# Nanobody variants against a Nitrospira PilZ domain-containing protein

The target is a PilZ domain-containing protein from Nitrospira.

Target sequence: MKTYTIRKTVRTSARCQLCYFCDGSLTTGIVWDLSEVGWRAAGERPVHAGTESTVYMTILEGDQSHNILIDAAVVRWSDGQISGWEILRMDEANRTRLTHFVEKLRAASPTEKVLTGSHP

Starting nanobody, numbered sequentially along the chain: QVQLQESGGGLVQAGGSLRLSCAASGYISSIIVVGWYRQAPGKEREFVAAIFDIGYTYYADSVKGRFTISRDNAKNTVYLQMNSLKPEDTAVYYCAALVFGGSGIKRYWGQGTQVTVSS

Co-folded model of the target and the binder:
Amino acid sequence: MKTYTIRKTVRTSARCQLCYFCDGSLTTGIVWDLSEVGWRAAGERPVHAGTESTVYMTILEGDQSHNILIDAAVVRWSDGQISGWEILRMDEANRTRLTHFVEKLRAASPTEKVLTGSHP
Amino acid sequence: QVQLQESGGGLVQAGGSLRLSCAASGYISSIIVVGWYRQAPGKEREFVAAIFDIGYTYYADSVKGRFTISRDNAKNTVYLQMNSLKPEDTAVYYCAALVFGGSGIKRYWGQGTQVTVSS
């Protein structure tokens, strides 16, 4: 089995939401855990491992929202409406925003468990 | 809290062009995506095109290269330029807005505008 590690992921709660395209439909979801390289999310419908999509991530902090465009991400595993995603491509401005947000989450929850993204 | 009004539909011959408009009003600052969908009689509503608040656009395969979605922020209006129209494009076209909310993204719909493409 090929494995990858999502190091130092943090729980995001319902404040981090996704829009993406699955089977020609605009689909939404909520991010559960986030890192600089990927995320775990619950979607309004199941997705298949290997699905690639552009993903628009919206992060709410107080009164402000922050939008992060991921040009390409891939579903690495899926279990019902829960899925794990890996970032394949995004521009530097969006990567900087994502990294900054993940660092803020880690600072707010320094005892959060580090997740390993390997699945059976 | 978001109202959408489509306009610009009508009857056009195959090969012709139309431009649809979707004017947004109400609590529009939280709109993150505006999209166009269409529904032909007896069929399910299908996705056509979308434009995100950051300018990213996405098109259904059946309309790529023929349709263009764009936005005029000063008028809070999204446009769908439809070129090289085919009889298969005949449908009621609906504008939809996705709005960021605390419990998830919410969808708002317009009332629709009829497009009829004659052969």
């Amino acid at each position: 089995m090929k494995t990858y590690t999502i190091r130092k992921t943090v729980r995001t709660s319902a404040r981090c939401q996704l829009c993406y395209f699955c089977d020609g439909s605009l689909t939404t979801g909520i991010v559960w855990d986030l890192s600089e390289v990927g995320w775990r999310a619950a979607g309004e419908r199941p997705v298949h491992a290997g699905t690639e999509s552009t993903v628009y991530m919206t992060i709410l902090e107080g009164d402000q929202s922050h939008n992060i465009l991921i040009d390409a991400a891939v579903v690495r595993w899926s279990d019902g409406q829960i899925s794990g995603w890996e970032i394949l491509r995004m521009d530097e401005a969006n990567r900087t925003r994502l990294t900054h947000f993940v660092e803020k989450l880690r600072a707010a929850s320094p005892t959060e468990k580090v997740l390993t993204g390997s699945h059976p | 809290q978001v109202q959408l009004q489509e306009s610009g539909g009508g009857l056009v011959q195959a090969g012709g062009s139309l431009r649809l408009s979707c004017a947004a009003s109400g609590y529009i600052s939280s709109i993150i995506v505006v999209g166009w969908y269409r529904q032909a009689p007896g069929k399910e509503r299908e996705f056509v095109a979308a434009i995100f608040d950051i300018g990213y656009t996405y098109y259904a395969d059946s309309v790529k290269g023929r349709f263009t979605i764009s936005r005029d922020n000063a008028k809070n209006t999204v446009y769908l330029q439809m070129n090289s129209l085919k009889p298969e494009d005949t449908a009621v076209y609906y504008c939809a807005a996705l709005v960021f909310g605390g419990s998830g993204i919410k969808r708002y719909w317009g009332q629709g505008t009829q497009v009829t493409v004659s052969s």

Every structure and binding effect described here is predicted by computation, not measured.

## CDR2 and the neighboring loops

Round 1 changes the binder's valine 33 to methionine, phenylalanine 52 to asparagine and aspartate 53 to arginine. Against the starting design, the variant is predicted to bind far more weakly. Originally, Val33 rests on target Leu26, Phe52 lies against target Phe21 and Tyr56, and Asp53 hydrogen-bonds to target Tyr56 and Asn67. The variant cannot be placed reliably on the target. Losing an aromatic ring and reversing a charge are both plausible costs, but their shares are unknown.

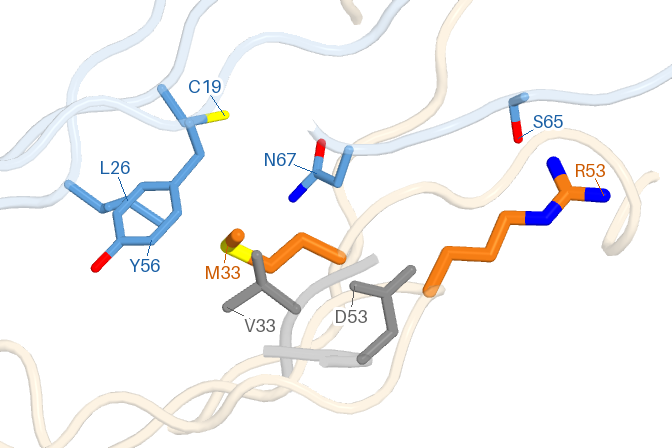
Valine 33 to methionine and aspartate 53 to arginine, with old side chains in gray, new ones in orange, and target residues including Leu26, Tyr56 and Asn67 in blue. Throughout, dashed lines are the polar contacts of just the one model drawn; the text follows the consensus of the predictions, so the two can differ.

Round 2 changes aspartate 53 to valine, isoleucine 54 to leucine and tyrosine 56 to leucine, all in CDR2. Modelling suggests that these edits greatly hinder recognition of the target. Beforehand, binder Ile54 touches target Tyr56 and Leu69, while the binder's own Tyr56 contacts target Leu69 and hydrogen-bonds to target Thr54. No dependable complex emerges afterward. The new side chains cannot form hydrogen bonds, which may contribute.

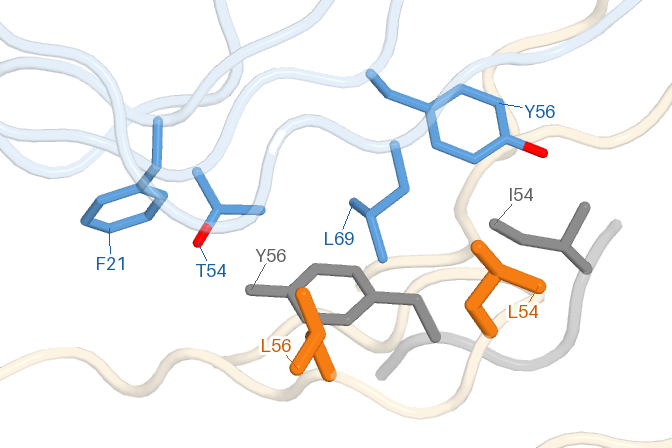
Isoleucine 54 to leucine and tyrosine 56 to leucine, beside target Phe21, Thr54, Tyr56 and Leu69.

Round 3 changes valine 33 to tryptophan in CDR1, with serine 103 to asparagine and glycine 104 to tryptophan in CDR3. Predicted affinity is lower than for the start, still the best design so far. Val33 sits on target Leu26, and Ser103 and Gly104 only graze target Gln17. The new contacts are uncertain, though two bulky rings may be hard to accommodate where small residues stood.

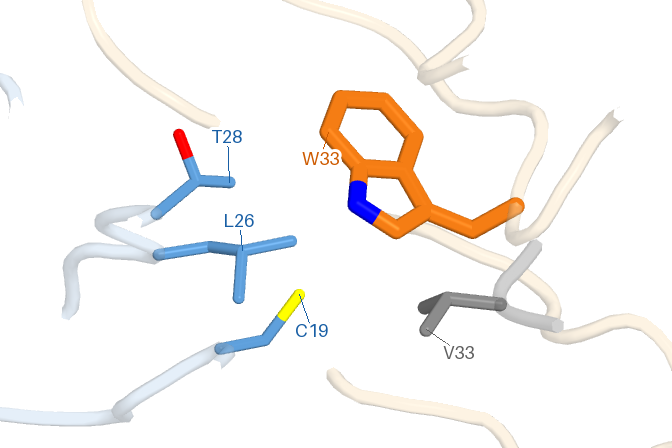
Valine 33 to tryptophan, near target Cys19, Leu26 and Thr28.

Round 4 changes the binder's tyrosine 56 to leucine and glycine 102 to leucine. Compared with the start, its computed binding is better. Leu56 gives up the hydrogen bond to target Thr54 and scarcely reaches that residue. In CDR3, Leu102 meets target Leu60, where glycine only skimmed target Ala14 and Gln17. Binder Phe52 also gains contact with target Cys19 and Leu26. Added nonpolar packing may outweigh the lost hydrogen bonds, including one from binder Arg107 to the target backbone. Both edits carry forward and share the credit.

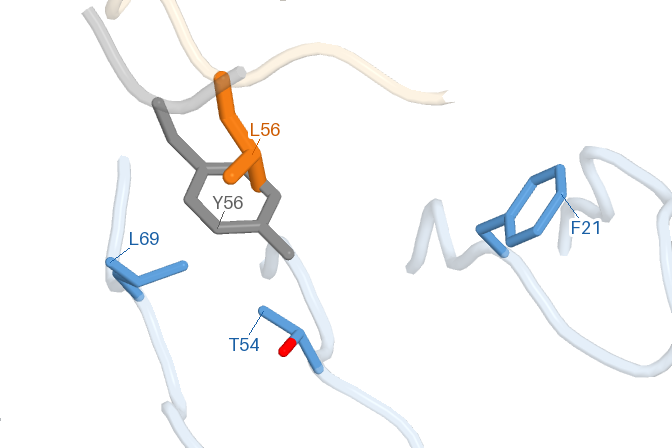
Tyrosine 56 to leucine, near target Phe21, Thr54 and Leu69.

## Polar contacts at target Gln17, Tyr56 and Asn67

Round 5 changes isoleucine 105 to histidine in CDR3. Introducing this edit increases the binder's predicted affinity. Isoleucine already lies against target Gln17 and Thr28, with a backbone hydrogen bond to Gln17. Histidine keeps these contacts, adds a side-chain hydrogen bond to Gln17 and reaches target Thr58, so a compact polar ring seems to suit these polar neighbors. Elsewhere, binder Leu98 gains target Cys19 and Thr28, and Arg107 recovers its backbone partner. His105 joins the best design so far.

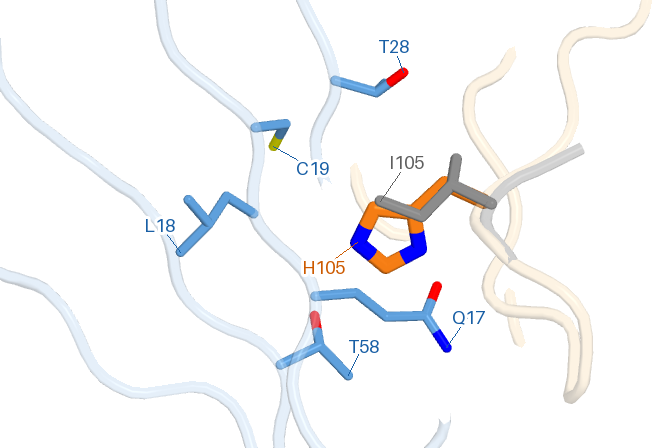
Isoleucine 105 to histidine, among target Gln17, Thr28 and Thr58.

Round 6 changes aspartate 53 to isoleucine in CDR2. With this edit, predicted binding goes down. The aspartate accepts hydrogen bonds from target Tyr56 and Asn67, whereas isoleucine merely brushes them. This lone edit suggests that the site rewards a polar acceptor over a hydrocarbon of similar size. Asp53 stays.

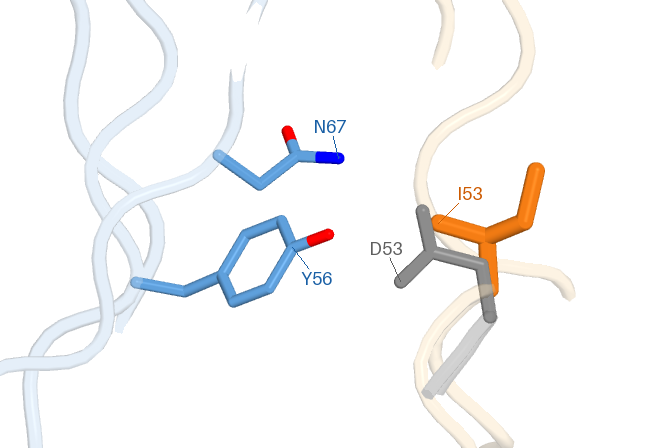
Aspartate 53 to isoleucine, facing target Tyr56 and Asn67.

Round 7 changes glycine 101 to leucine in CDR3. Against the best design so far, the variant is expected to bind more weakly. The backbone hydrogen bond to target Gln17 survives, but leucine adds no contact, and binder His105 loses touch with target Thr58. These small differences do not clearly explain the decline.

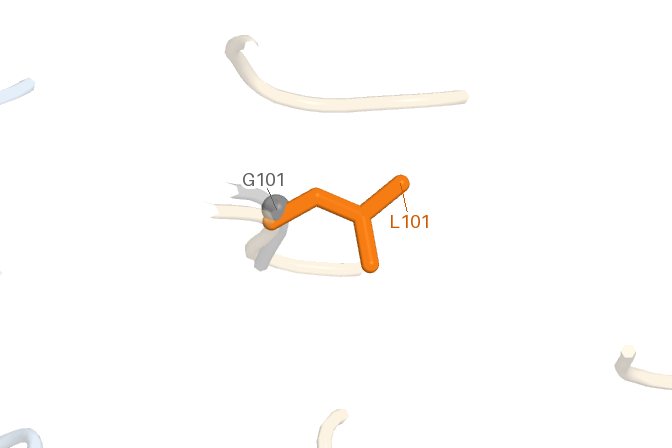
Glycine 101 to leucine, with no target residue near enough to be drawn.

Round 8 changes the binder's aspartate 53 to tyrosine and leucine 102 to asparagine. The prediction is that the pair severely hinders recognition. Tyr53 makes neither of aspartate's hydrogen bonds and hardly meets target Tyr56. Residue 102 has only glancing contact with target Leu60 on either side of this edit. The missing bonds are the likelier cause, in line with round 6, although the edits are not separated.

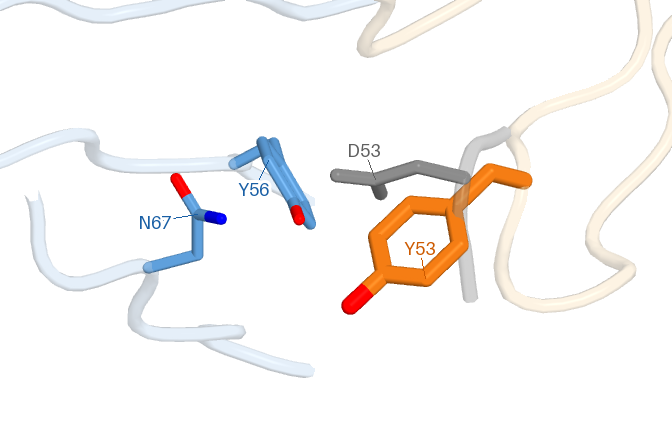
Aspartate 53 to tyrosine, beside target Tyr56 and Asn67.

## The surface around target Leu26

Round 9 changes arginine 107 to isoleucine in CDR3. Computed affinity is far lower than for the best design so far. Arginine forms a salt bridge with target Glu44 and a hydrogen bond to the backbone of target Leu26. An isoleucine side chain can supply neither, which may be why the variant finds no convincing position on the target.

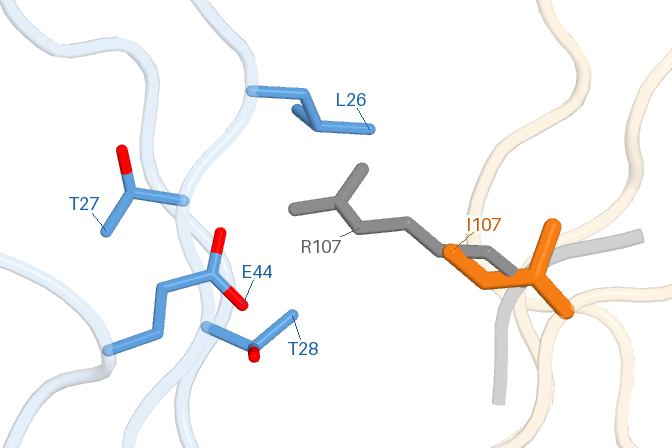
Arginine 107 to isoleucine, near target Leu26, Thr27, Thr28 and Glu44.

Round 10 changes leucine 98 to serine and glycine 104 to serine, both in CDR3. Set beside the best design so far, its modelled binding is much worse. Leu98 nestles against target Cys19, Leu26 and Thr28, while Gly104 is marginal to target Gln17. The variant's binding geometry is unresolved. A small polar serine probably covers leucine's patch poorly, though replacing glycine could also constrain the loop.

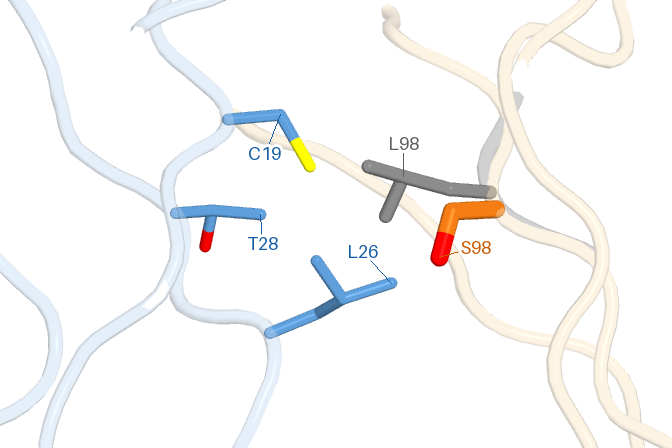
Leucine 98 to serine, opposite target Cys19, Leu26 and Thr28.

Round 11 changes valine 33 to tryptophan, isoleucine 54 to tyrosine and serine 103 to phenylalanine. Putting these into the binder sharply decreases its predicted affinity. Trp33 leans more fully on target Leu26, Tyr54 adds target Leu69 to its contact with target Tyr56, and Phe103 finds no lasting partner. Meanwhile, binder Asp53 and Gly101 lose their hydrogen bonds to target Asn67 and Gln17, respectively, and binder Leu98 leaves target Leu26. The large rings appear to gain local packing at the expense of the wider fit.

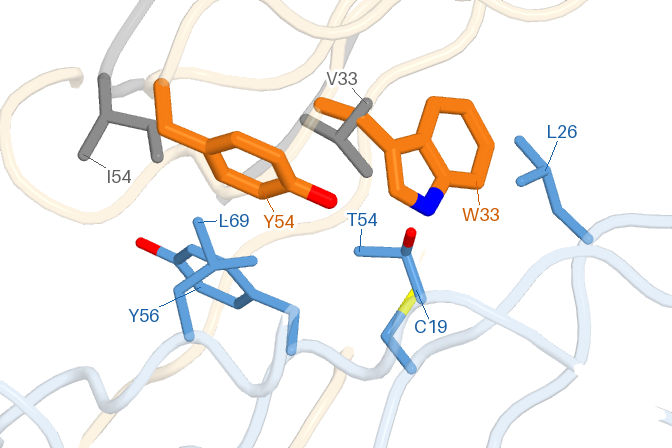
Isoleucine 54 to tyrosine and valine 33 to tryptophan, with target Leu26, Tyr56 and Leu69.

Round 12 changes the binder's arginine 107 to lysine. Here, expected binding goes down. Lysine keeps the positive charge, yet loses both the salt bridge to target Glu44 and the hydrogen bond to target Leu26. Charge alone seems insufficient: arginine's longer reach and branched tip may be what lets it engage both partners.

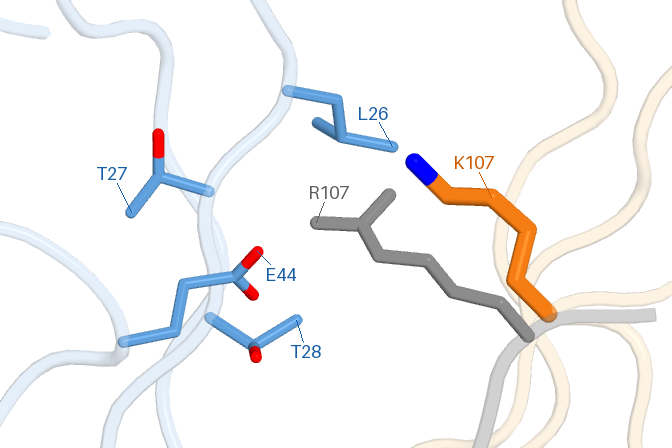
Arginine 107 to lysine, near target Leu26 and Glu44.

Round 13 changes the binder's tyrosine 58 to lysine and leucine 98 to phenylalanine. Relative to the best design so far, the variant is predicted to bind much more weakly. Lys58 still lies along target Phe21 but lacks tyrosine's hydrogen bond to target Thr54. Phe98 retains target Leu26 and Thr28 while losing Cys19, and binder Arg107 no longer bonds to the target backbone. Either edit could be responsible, and neither is kept.

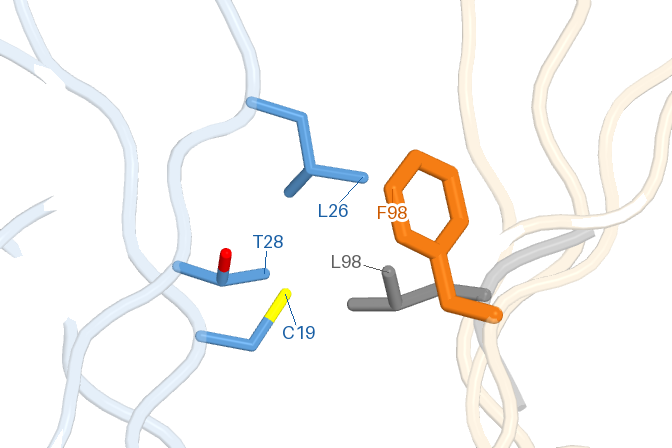
Leucine 98 to phenylalanine, beside target Cys19, Leu26 and Thr28.

## The target strand bearing Tyr56, Thr58 and Leu60

Round 14 changes the binder's isoleucine 54 to arginine and leucine 102 to valine. Modelling indicates that recognition is strongly hindered. Ile54 rests on target Tyr56, whereas Arg54 lies against target Asn67, and Val102 keeps only a faint contact with target Ala14. Binder Asp53 also stops packing against target Tyr56, and His105 loses its backbone hydrogen bond to target Gln17. A long charged side chain may disturb the cover over the target's tyrosine, though valine could contribute to the loss.

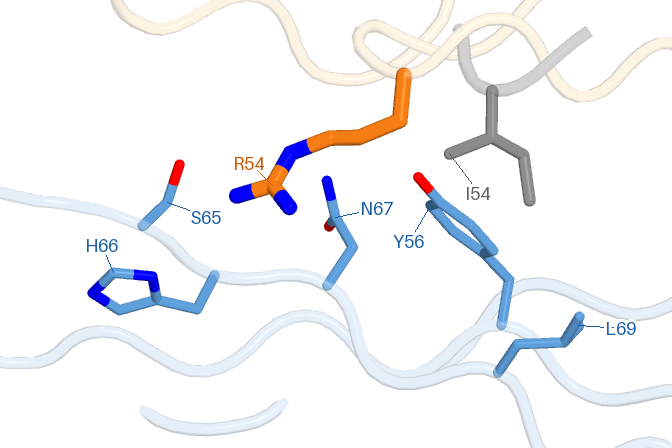
Isoleucine 54 to arginine, near target Tyr56, Asn67 and Leu69.

Round 15 changes phenylalanine 100 to proline, glycine 101 to phenylalanine and histidine 105 to isoleucine, all in CDR3. Predicted affinity is higher than for the best design so far, which dates from round 5. Pro100 holds target Thr58 and Leu60 but gives up Gln17 and Ser65. Phe101 preserves the backbone hydrogen bond to target Gln17, as does Ile105, which sheds histidine's side-chain bond and its contact with Thr58. Framework Phe47 gains target Leu26, while binder Leu98 loses target Cys19 and Thr28.

The contacts do not explain the gain. Proline may stiffen the loop in a useful shape, but no variant tests it alone. All three edits carry forward.

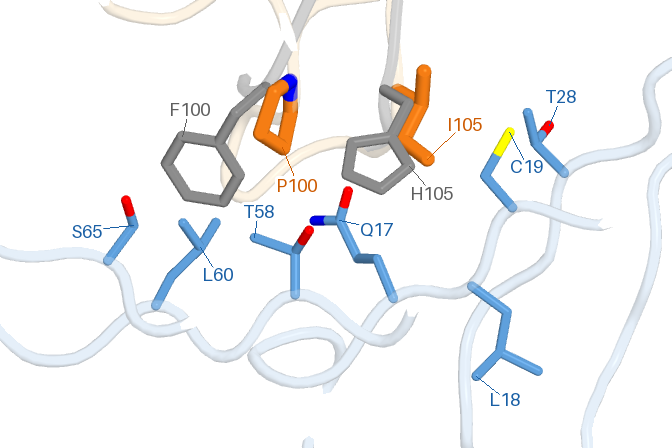
Histidine 105 to isoleucine and phenylalanine 100 to proline, with target Gln17, Thr28, Thr58 and Leu60.

Round 16 changes the binder's isoleucine 105 to tyrosine. Compared with the best design so far, its computed binding is far worse. Tyrosine keeps isoleucine's contacts with target Gln17 and Thr28, adds target Leu18 and Cys19, and hydrogen-bonds to target Thr58. Nothing in those contacts accounts for the drop. Since isoleucine and the smaller histidine ring are both tolerated, tyrosine may be too large to fit without strain.

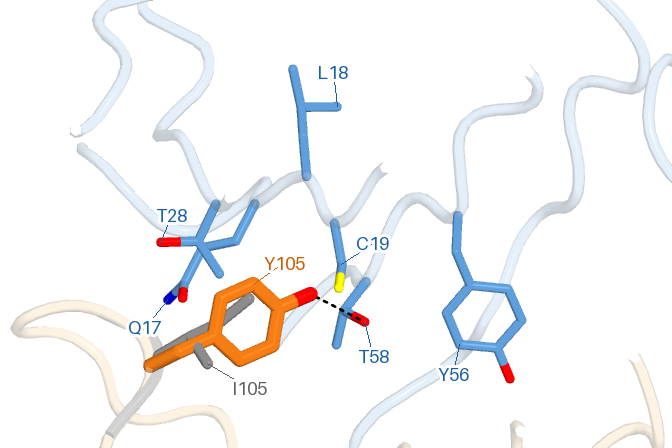
Isoleucine 105 to tyrosine, among target Gln17, Leu18, Cys19, Thr28 and Thr58.

## The whole interface

The best design overall is that of round 15. It differs from the start by tyrosine 56 to leucine, phenylalanine 100 to proline, glycine 101 to phenylalanine and glycine 102 to leucine. Its predicted binding is far better than the start's, with moderate confidence in the modelled interface.

Final sequence: QVQLQESGGGLVQAGGSLRLSCAASGYISSIIVVGWYRQAPGKEREFVAAIFDIGLTYYADSVKGRFTISRDNAKNTVYLQMNSLKPEDTAVYYCAALVPFLSGIKRYWGQGTQVTVSS

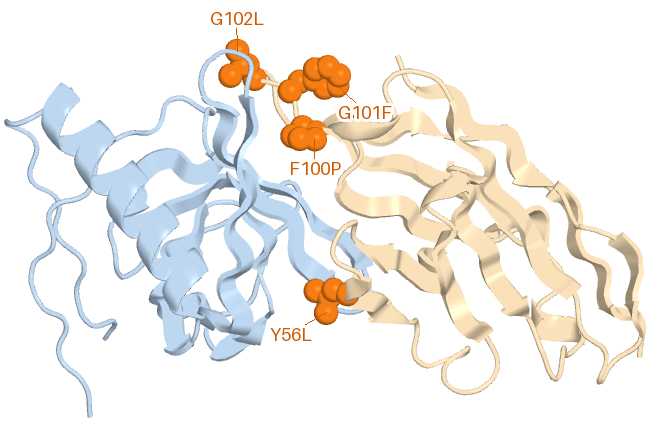
The whole final complex, with the target in pale blue, the binder in pale orange and side chains that differ from the start as orange spheres.

The predictions favor a binder that covers the target's strands with nonpolar and aromatic side chains. Binder Ile32, Phe52 and Ile54 gather around target Tyr56, binder Phe47 and Tyr58 cover target Phe21, and binder Pro100 and Leu102 meet target Leu60. Leucine is favored at binder position 98, although the evidence there, as for all four retained edits, comes from combined changes.

The clearest polar preferences are aspartate at binder position 53, bonding to target Tyr56, and arginine at 107, bridging target Glu44 and the Leu26 backbone. Binder positions 101 and 105 hold target Gln17 through backbone hydrogen bonds, with isoleucine or histidine suiting 105. The predictions disfavor replacing Asp53 or Arg107, even with lysine for the arginine, and they count against leucine at 101, tyrosine at 105 and the combinations containing tryptophan at 33. Extra contact from a larger side chain does not by itself bring better predicted binding.